# Reading side-chain swaps in a minibinder for a DinB-like protein

The target, a bacterial DinB-like domain-containing protein: MATTTGAQLAHGIRQDIQELKKVCAGLDESIASSAPAGRWSPKEILSHLLGPEGSRLLPILTVFLDQDTPRIDIEAENPFFSENRARMSFAQLISEVEREYGRMAEFAAGLSREQLDRKARIPMLKDTPFGEYPTLEVWIGLLGGSEQSHLHFHTGQMREIMGELGVPPR

The starting minibinder, 85 residues long: DDDDPDDDLVPSLHLAALVLRYIRRLGRRYRERGGSERERRRLRRMVRRWIRQSERLLEYAEERGDSHSAERVRRIIRQLRAILQ

Predicted complex (target, then binder):
Amino acid sequence: MATTTGAQLAHGIRQDIQELKKVCAGLDESIASSAPAGRWSPKEILSHLLGPEGSRLLPILTVFLDQDTPRIDIEAENPFFSENRARMSFAQLISEVEREYGRMAEFAAGLSREQLDRKARIPMLKDTPFGEYPTLEVWIGLLGGSEQSHLHFHTGQMREIMGELGVPPR
Amino acid sequence: DDDDPDDDLVPSLHLAALVLRYIRRLGRRYRERGGSERERRRLRRMVRRWIRQSERLLEYAEERGDSHSAERVRRIIRQLRAILQ
Repeated sequence: MATTTGAQLAHGIRQDIQELKKVCAGLDESIASSAPAGRWSPKEILSHLLGPEGSRLLPILTVFLDQDTPRIDIEAENPFFSENRARMSFAQLISEVEREYGRMAEFAAGLSREQLDRKARIPMLKDTPFGEYPTLEVWIGLLGGSEQSHLHFHTGQMREIMGELGVPPR
Repeated sequence: DDDDPDDDLVPSLHLAALVLRYIRRLGRRYRERGGSERERRRLRRMVRRWIRQSERLLEYAEERGDSHSAERVRRIIRQLRAILQ
């Protein structure tokens, strides 16, 4: 069984953050606020990565340590695009994503094997390769650092949307 | 069981796509090494569950006018249904 260290998980998240920043670099604000028909705008994609307004991302990790097998519900395909986030610039949203995922990377870097083996119950993952009771290690990898990660998936979405808006991919 | 609020959750497109790839990989493995009846029945249950979950995502995407996601989900559903043939 291959085991991944907290430092390796942190590195993966940081690499994904840098790739997202590269893709987003220099995007004009008016284009960033535009959405192809039936799609999300670049700003809405970043807003989705931040999750519900008022929530912080780090607690979705620390709860694995604070409770025995906590229940975590995930919701999909919601940009959580509040009026506050609409007023933020694209650059500000990028900075928030970098800050929040950076904090999760820093948290991951300090985790012991015992902590990484703690589990949560995530009903949406039932009948997936991850299982209904993933470890914290698996859960972090779903956020960043793997080809299967949330950051990787939405960085791809960003490229697609920018292409539909007439912006050459980077 | 029947009233489990978990059944009301809408999966992400990301998760649906991951599950499809996993199911296809598992099906290929079973064809190559001759999976047991229990394994094949489990695979069929996974496929049926994820058709239902994908149909919820499809409805969600259509209600929001997200035609691109809806088209991708329709392709996922078609591929999942093909596995049951």

The site is mostly loops. Target M124, L125, F130 and F153 offer nonpolar surface, with charged target R71, E77, R121, K126 and D127 around them, while target G38 to W40 meet the start of the binder's third helix. Below, residues belong to the binder unless marked as the target's.

All structures and binding effects here come from computation, not measurement. Each mutant is built on the best design so far and compared with it.

## V19T and A61L

Are V19T and A61L harmful or helpful to the complex?

Result: Helpful, by a large predicted margin. In helix 2, L61 reaches target E77, where alanine had no steady contact. In helix 1, T19 only grazes target D127 and T128, whereas valine rested against the latter. W50 also gains a hydrogen bond to the backbone of target K126. Leucine's reach may matter, but neither swap is tested alone. Both carry forward.

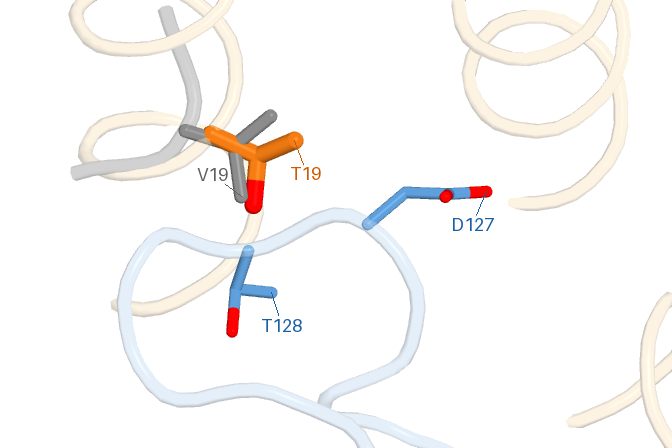
V19T beside target D127 and T128, with the old side chain gray, the new one orange and target residues blue. Each close-up shows one of several predicted models, with close polar atoms joined by dashes; only those that persist from model to model count as bonds in the text.

## P11W and M46K

What's the verdict on P11W with M46K?

Result: Unfavourable, with much weaker predicted binding. Loop residue P11 sits against target M124, whereas the bulky tryptophan only skims it and its surroundings. In helix 2, K46 largely loses methionine's contact with target D127, despite their opposite charges. Either loss could be responsible, and the pair is dropped.

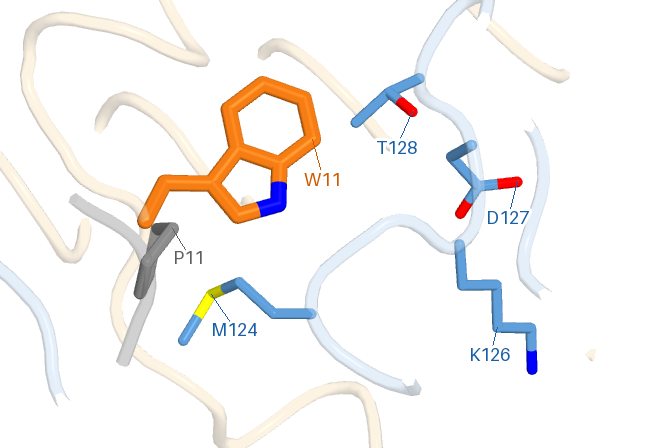
P11W with target M124, K126, D127 and T128.

## V10M and L13H

Is the V10M, L13H mutant worth synthesizing for tighter binding?

Result: Probably not; predicted binding looks unchanged. H13 keeps the backbone hydrogen bond to target E77, adds another bond to it and touches target F153. However, M10 loosens valine's contact with target A76, and L61 leaves target E77. Gains and losses may cancel, and neither swap stays.

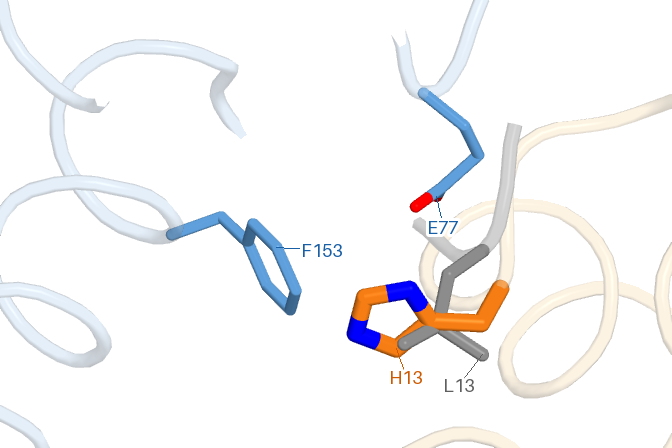
L13H with target E77 and F153.

## Q53R

Does Q53R harm or help the complex?

Result: It helps, in the prediction. Glutamine in helix 2 scarcely reaches target M124. Arginine lies against that residue and hydrogen-bonds to the backbone of target P123, M124 and K126. Its length and multiple hydrogen-bond donors probably suit this run of carbonyl oxygens. R53 carries forward.

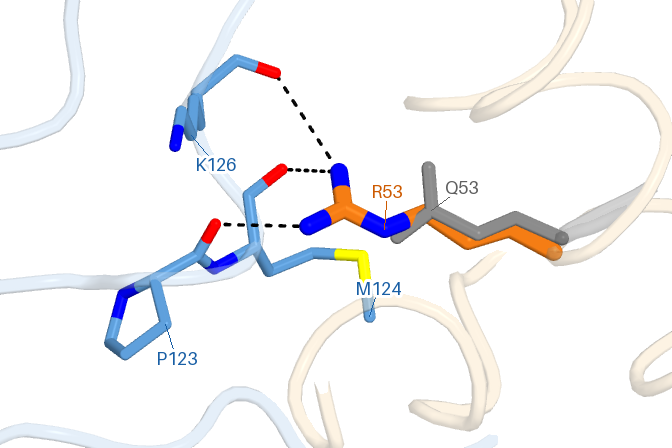
Q53R with target P123, M124 and K126.

## H14V and R53M

What's the verdict on H14V with R53M?

Result: Unfavourable, with weaker modelled binding. V14 still touches target F153 but loses histidine's contact with target S149 and its hydrogen bond to the backbone of target Q148. M53 gives up arginine's bonds to the target backbone. Neither new side chain can donate a hydrogen bond, which plausibly explains the decline. Both are discarded.

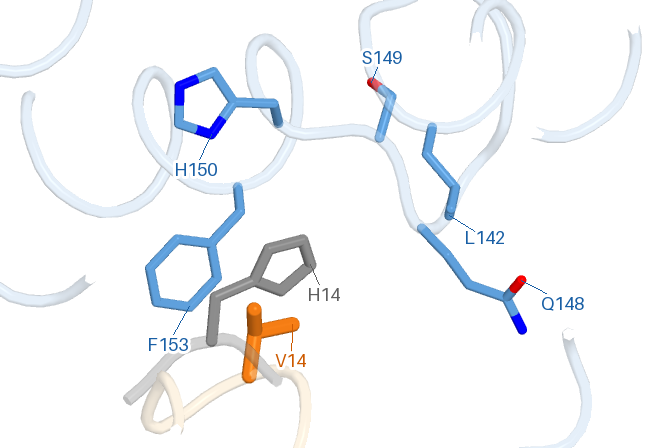
H14V with target Q148, S149, H150 and F153.

## A17I and D66Q

Is the A17I, D66Q mutant worth making if the goal is tighter binding?

Result: Yes, likely worth it, as predicted binding improves. I17 extends from helix 1 to the ring of target F153, a nonpolar contact alanine lacked. Loop residue Q66 keeps aspartate's hydrogen bond to target W40 and also leans against it, while S67 gains a backbone bond with target G38. The credit cannot be divided, and both swaps are kept.

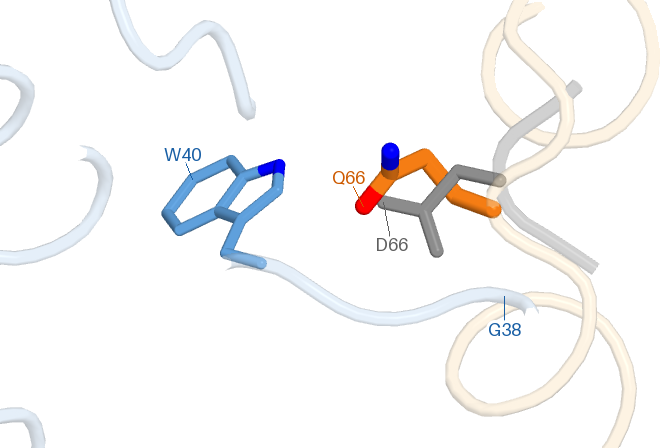
D66Q with target G38 and W40.

## R64K and S67T

Are R64K and S67T harmful or helpful?

Result: Neither; the prediction is roughly neutral. R64 only brushes target N78, so little is lost when lysine makes no steady contact. T67 bonds to target G38 just as serine does, through main-chain atoms common to both. A bond from Y60 to target N78 and one from H68 to target G38 disappear without evident cost. Neither swap is adopted.

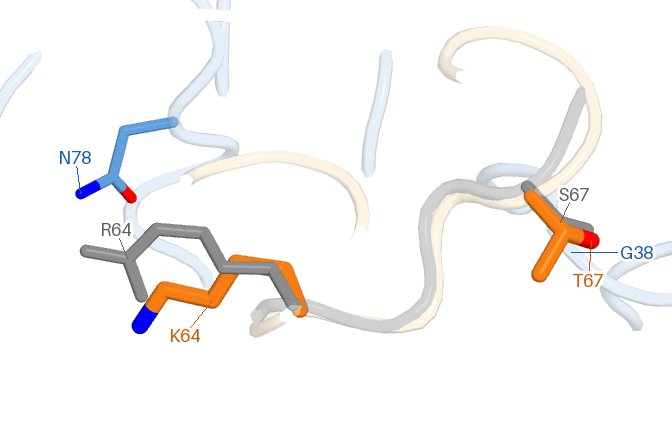
S67T and R64K with target G38 and N78.

## H14W

What's the verdict on H14W?

Result: Neutral. Computed binding is about the same. Tryptophan, which like histidine has a ring NH, preserves the bond to the backbone of target Q148 and the contacts with target S149 and F153. It also reaches target L142 and H150, but the extra surface brings no clear benefit. H14 stays.

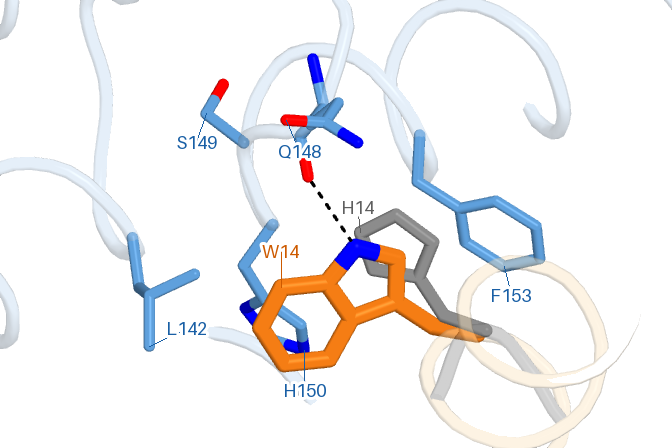
H14W with target L142, Q148, S149, H150 and F153.

## D6F and P11L

Is the D6F, P11L mutant worth synthesizing for tighter binding?

Result: No, it is predicted to bind worse. Loop residue D6 forms salt bridges with target R71 and R121, while uncharged phenylalanine merely rests on the former. L11 loses proline's contact with target M124, and the salt bridge to target K126 passes from D4 to D7. Lost charge pairing and a shifted loop may both contribute. Neither swap is kept.

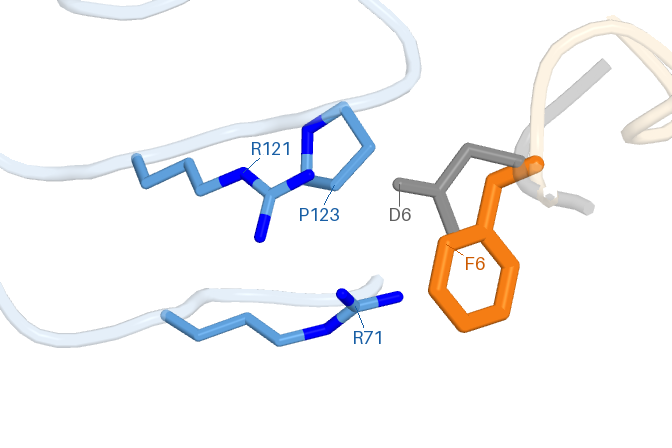
D6F with target R71, R121 and P123.

## V10P

Is V10P harmful or helpful to the complex?

Result: Helpful, according to the prediction. The contacts do not readily explain it: proline touches target A76 more lightly than valine, and L9 leaves target P123 and M124, although L57 gains target E77. Proline restricts the backbone, so it may steady the loop in a useful shape. P10 carries forward.

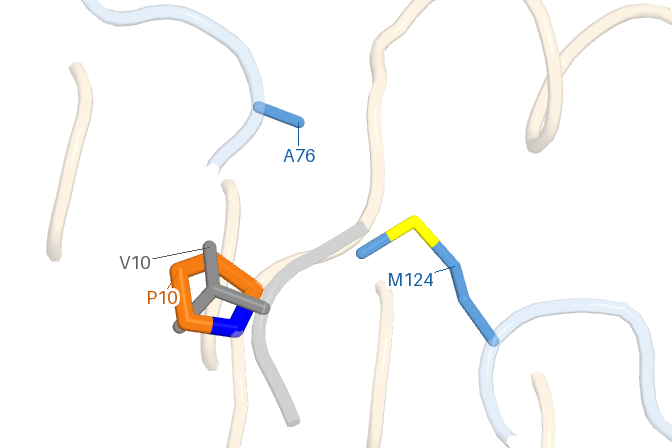
V10P with target A76 and M124.

## Y22H

What's the verdict on Y22H?

Result: Unfavourable, with weaker binding expected. Tyrosine in helix 1 covers target T128 and P129, whereas histidine reaches only the proline. D4 also loses its salt bridge with target K126. The smaller, more polar ring probably covers this target loop less well, and Y22 remains.

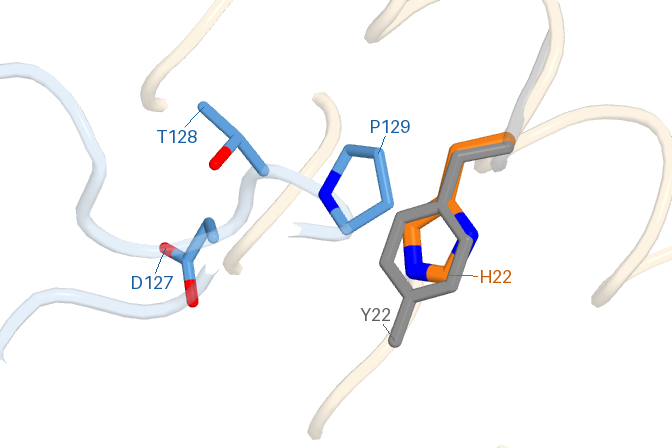
Y22H with target D127, T128 and P129.

## S12F and L61N

Would the S12F, L61N mutant be worth making for a tighter complex?

Result: Probably not; modelled binding hardly moves. Serine makes only glancing contacts, while F12 settles against target H48, I74, E77, M124 and H150. Meanwhile N61 loses leucine's light touch on target E77, L57 leaves that residue too, and L13 leaves target F153. One swap could be masking the other. Neither is retained.

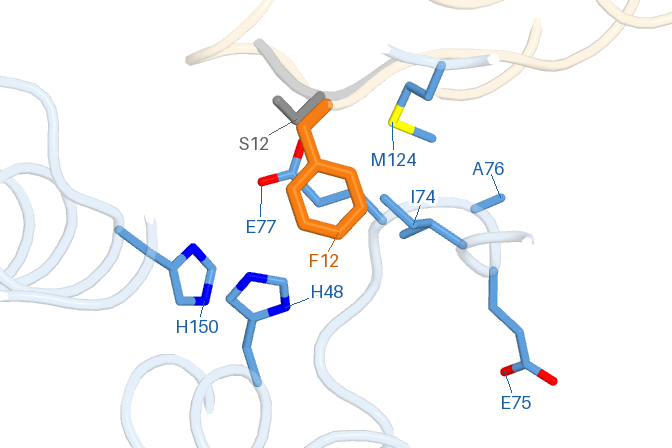
S12F with target H48, I74, E77, M124 and H150.

## H14A and L57R

Do H14A and L57R harm or help the complex?

Result: They harm it, with a large predicted loss. A14 retains only target F153, giving up target S149 and the bond to target Q148, and nearby I17 slips off target F153. R57 touches target E77 as leucine does, without forming a salt bridge. The missing ring and donor at 14 are a plausible cause, though L57R may share the blame. Both are dropped.

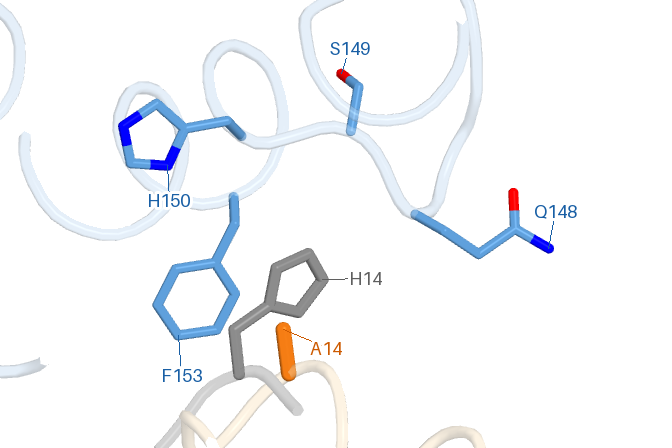
H14A with target Q148, S149, H150 and F153.

## L15F and R53H

What's the verdict on L15F with R53H?

Result: Unfavourable; computed binding weakens. F15 keeps leucine's contacts with target M124, L125 and F130 and adds target L142. The shorter H53 bonds to target D127 instead of the backbone of target P123 and M124. Losing arginine again accompanies a decline, which suggests it matters, although phenylalanine is not tested alone. L15 and R53 stay.

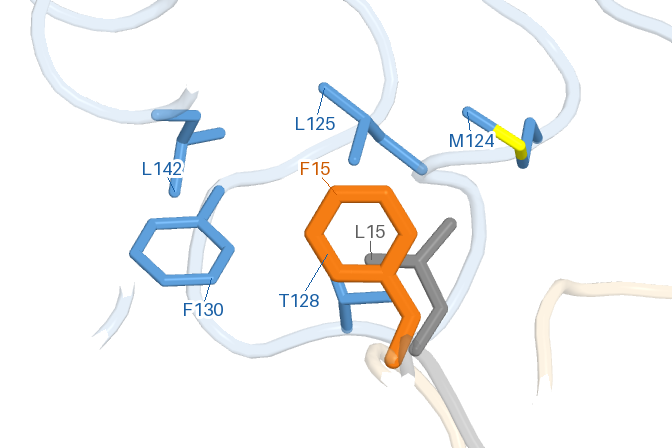
L15F with target M124, L125, F130 and L142.

## L20G

Is the L20G mutant worth synthesizing for tighter binding?

Result: No, it is expected to bind worse. Neither residue has a steady target contact, and the small shifts elsewhere offer no clear explanation. Glycine is flexible and a poor helix former, so it may destabilize helix 1, which holds much of the interface. L20 stays.

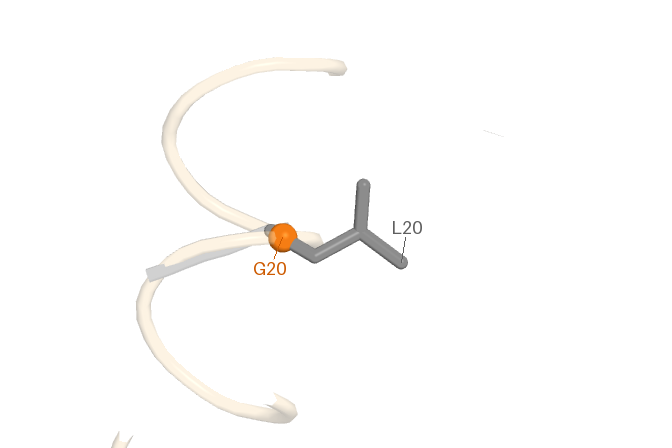
L20G, with no target residue close enough to be drawn.

## P11Y and H68Y

Are P11Y and H68Y harmful or helpful to the complex?

Result: Harmful, with far weaker predicted binding. Y11 still meets target M124 and Y68 still meets target R39, but the backbone bond between position 68 and target G38 is gone. L15 also loses target F130, and M46 loses target D127. Removing proline may alter the loop's shape, but the two effects cannot be separated. Neither swap is kept.

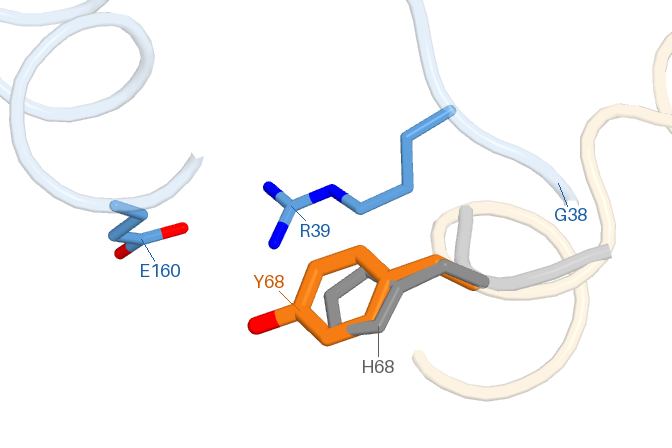
H68Y with target G38, R39 and E160.

## What the target asks of a binder

The best design overall carries V10P, A17I, V19T, Q53R, A61L and D66Q. It ranks far above the start in the predictions, and its interface is modelled with confidence.

Its sequence: DDDDPDDDLPPSLHLAILTLRYIRRLGRRYRERGGSERERRRLRRMVRRWIRRSERLLEYLEERGQSHSAERVRRIIRQLRAILQ

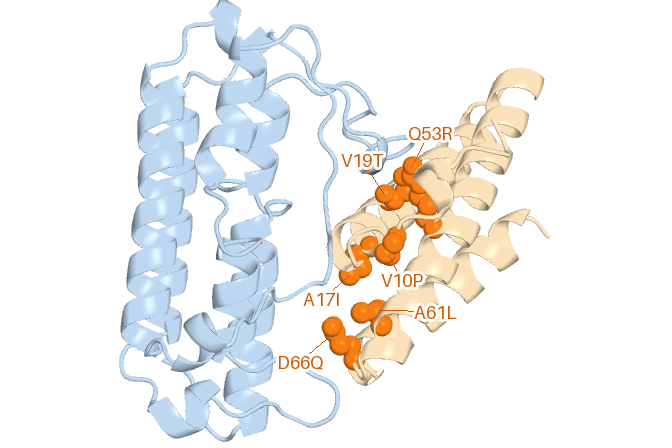
The whole final complex, with the target pale blue, the binder pale orange and side chains that differ from the start as orange spheres.

In helix 1, the predictions favor nonpolar side chains at 13, 15, 17 and 18 over target M124, L125, F130 and F153, and tyrosine at 22 over target T128 and P129. Position 14 does best with a ring that can donate a hydrogen bond to the backbone of target Q148, either histidine or tryptophan.

Around this core, they favor bonds to the target backbone, most clearly from arginine at 53, alongside those from W50, Y60 and the main chain at 67 and 68. Glutamine at 66 bonds to target W40. In the leading loop, the favored design has an acidic residue at 6 facing target R71 and R121, and prolines at 10 and 11.

The predictions argue against glycine at 20 and histidine at 22. Paired swaps also caution, less specifically, against replacing D6, P11 or R53, or shrinking H14. A larger aromatic side chain that touches more of the target is no guarantee of better predicted binding.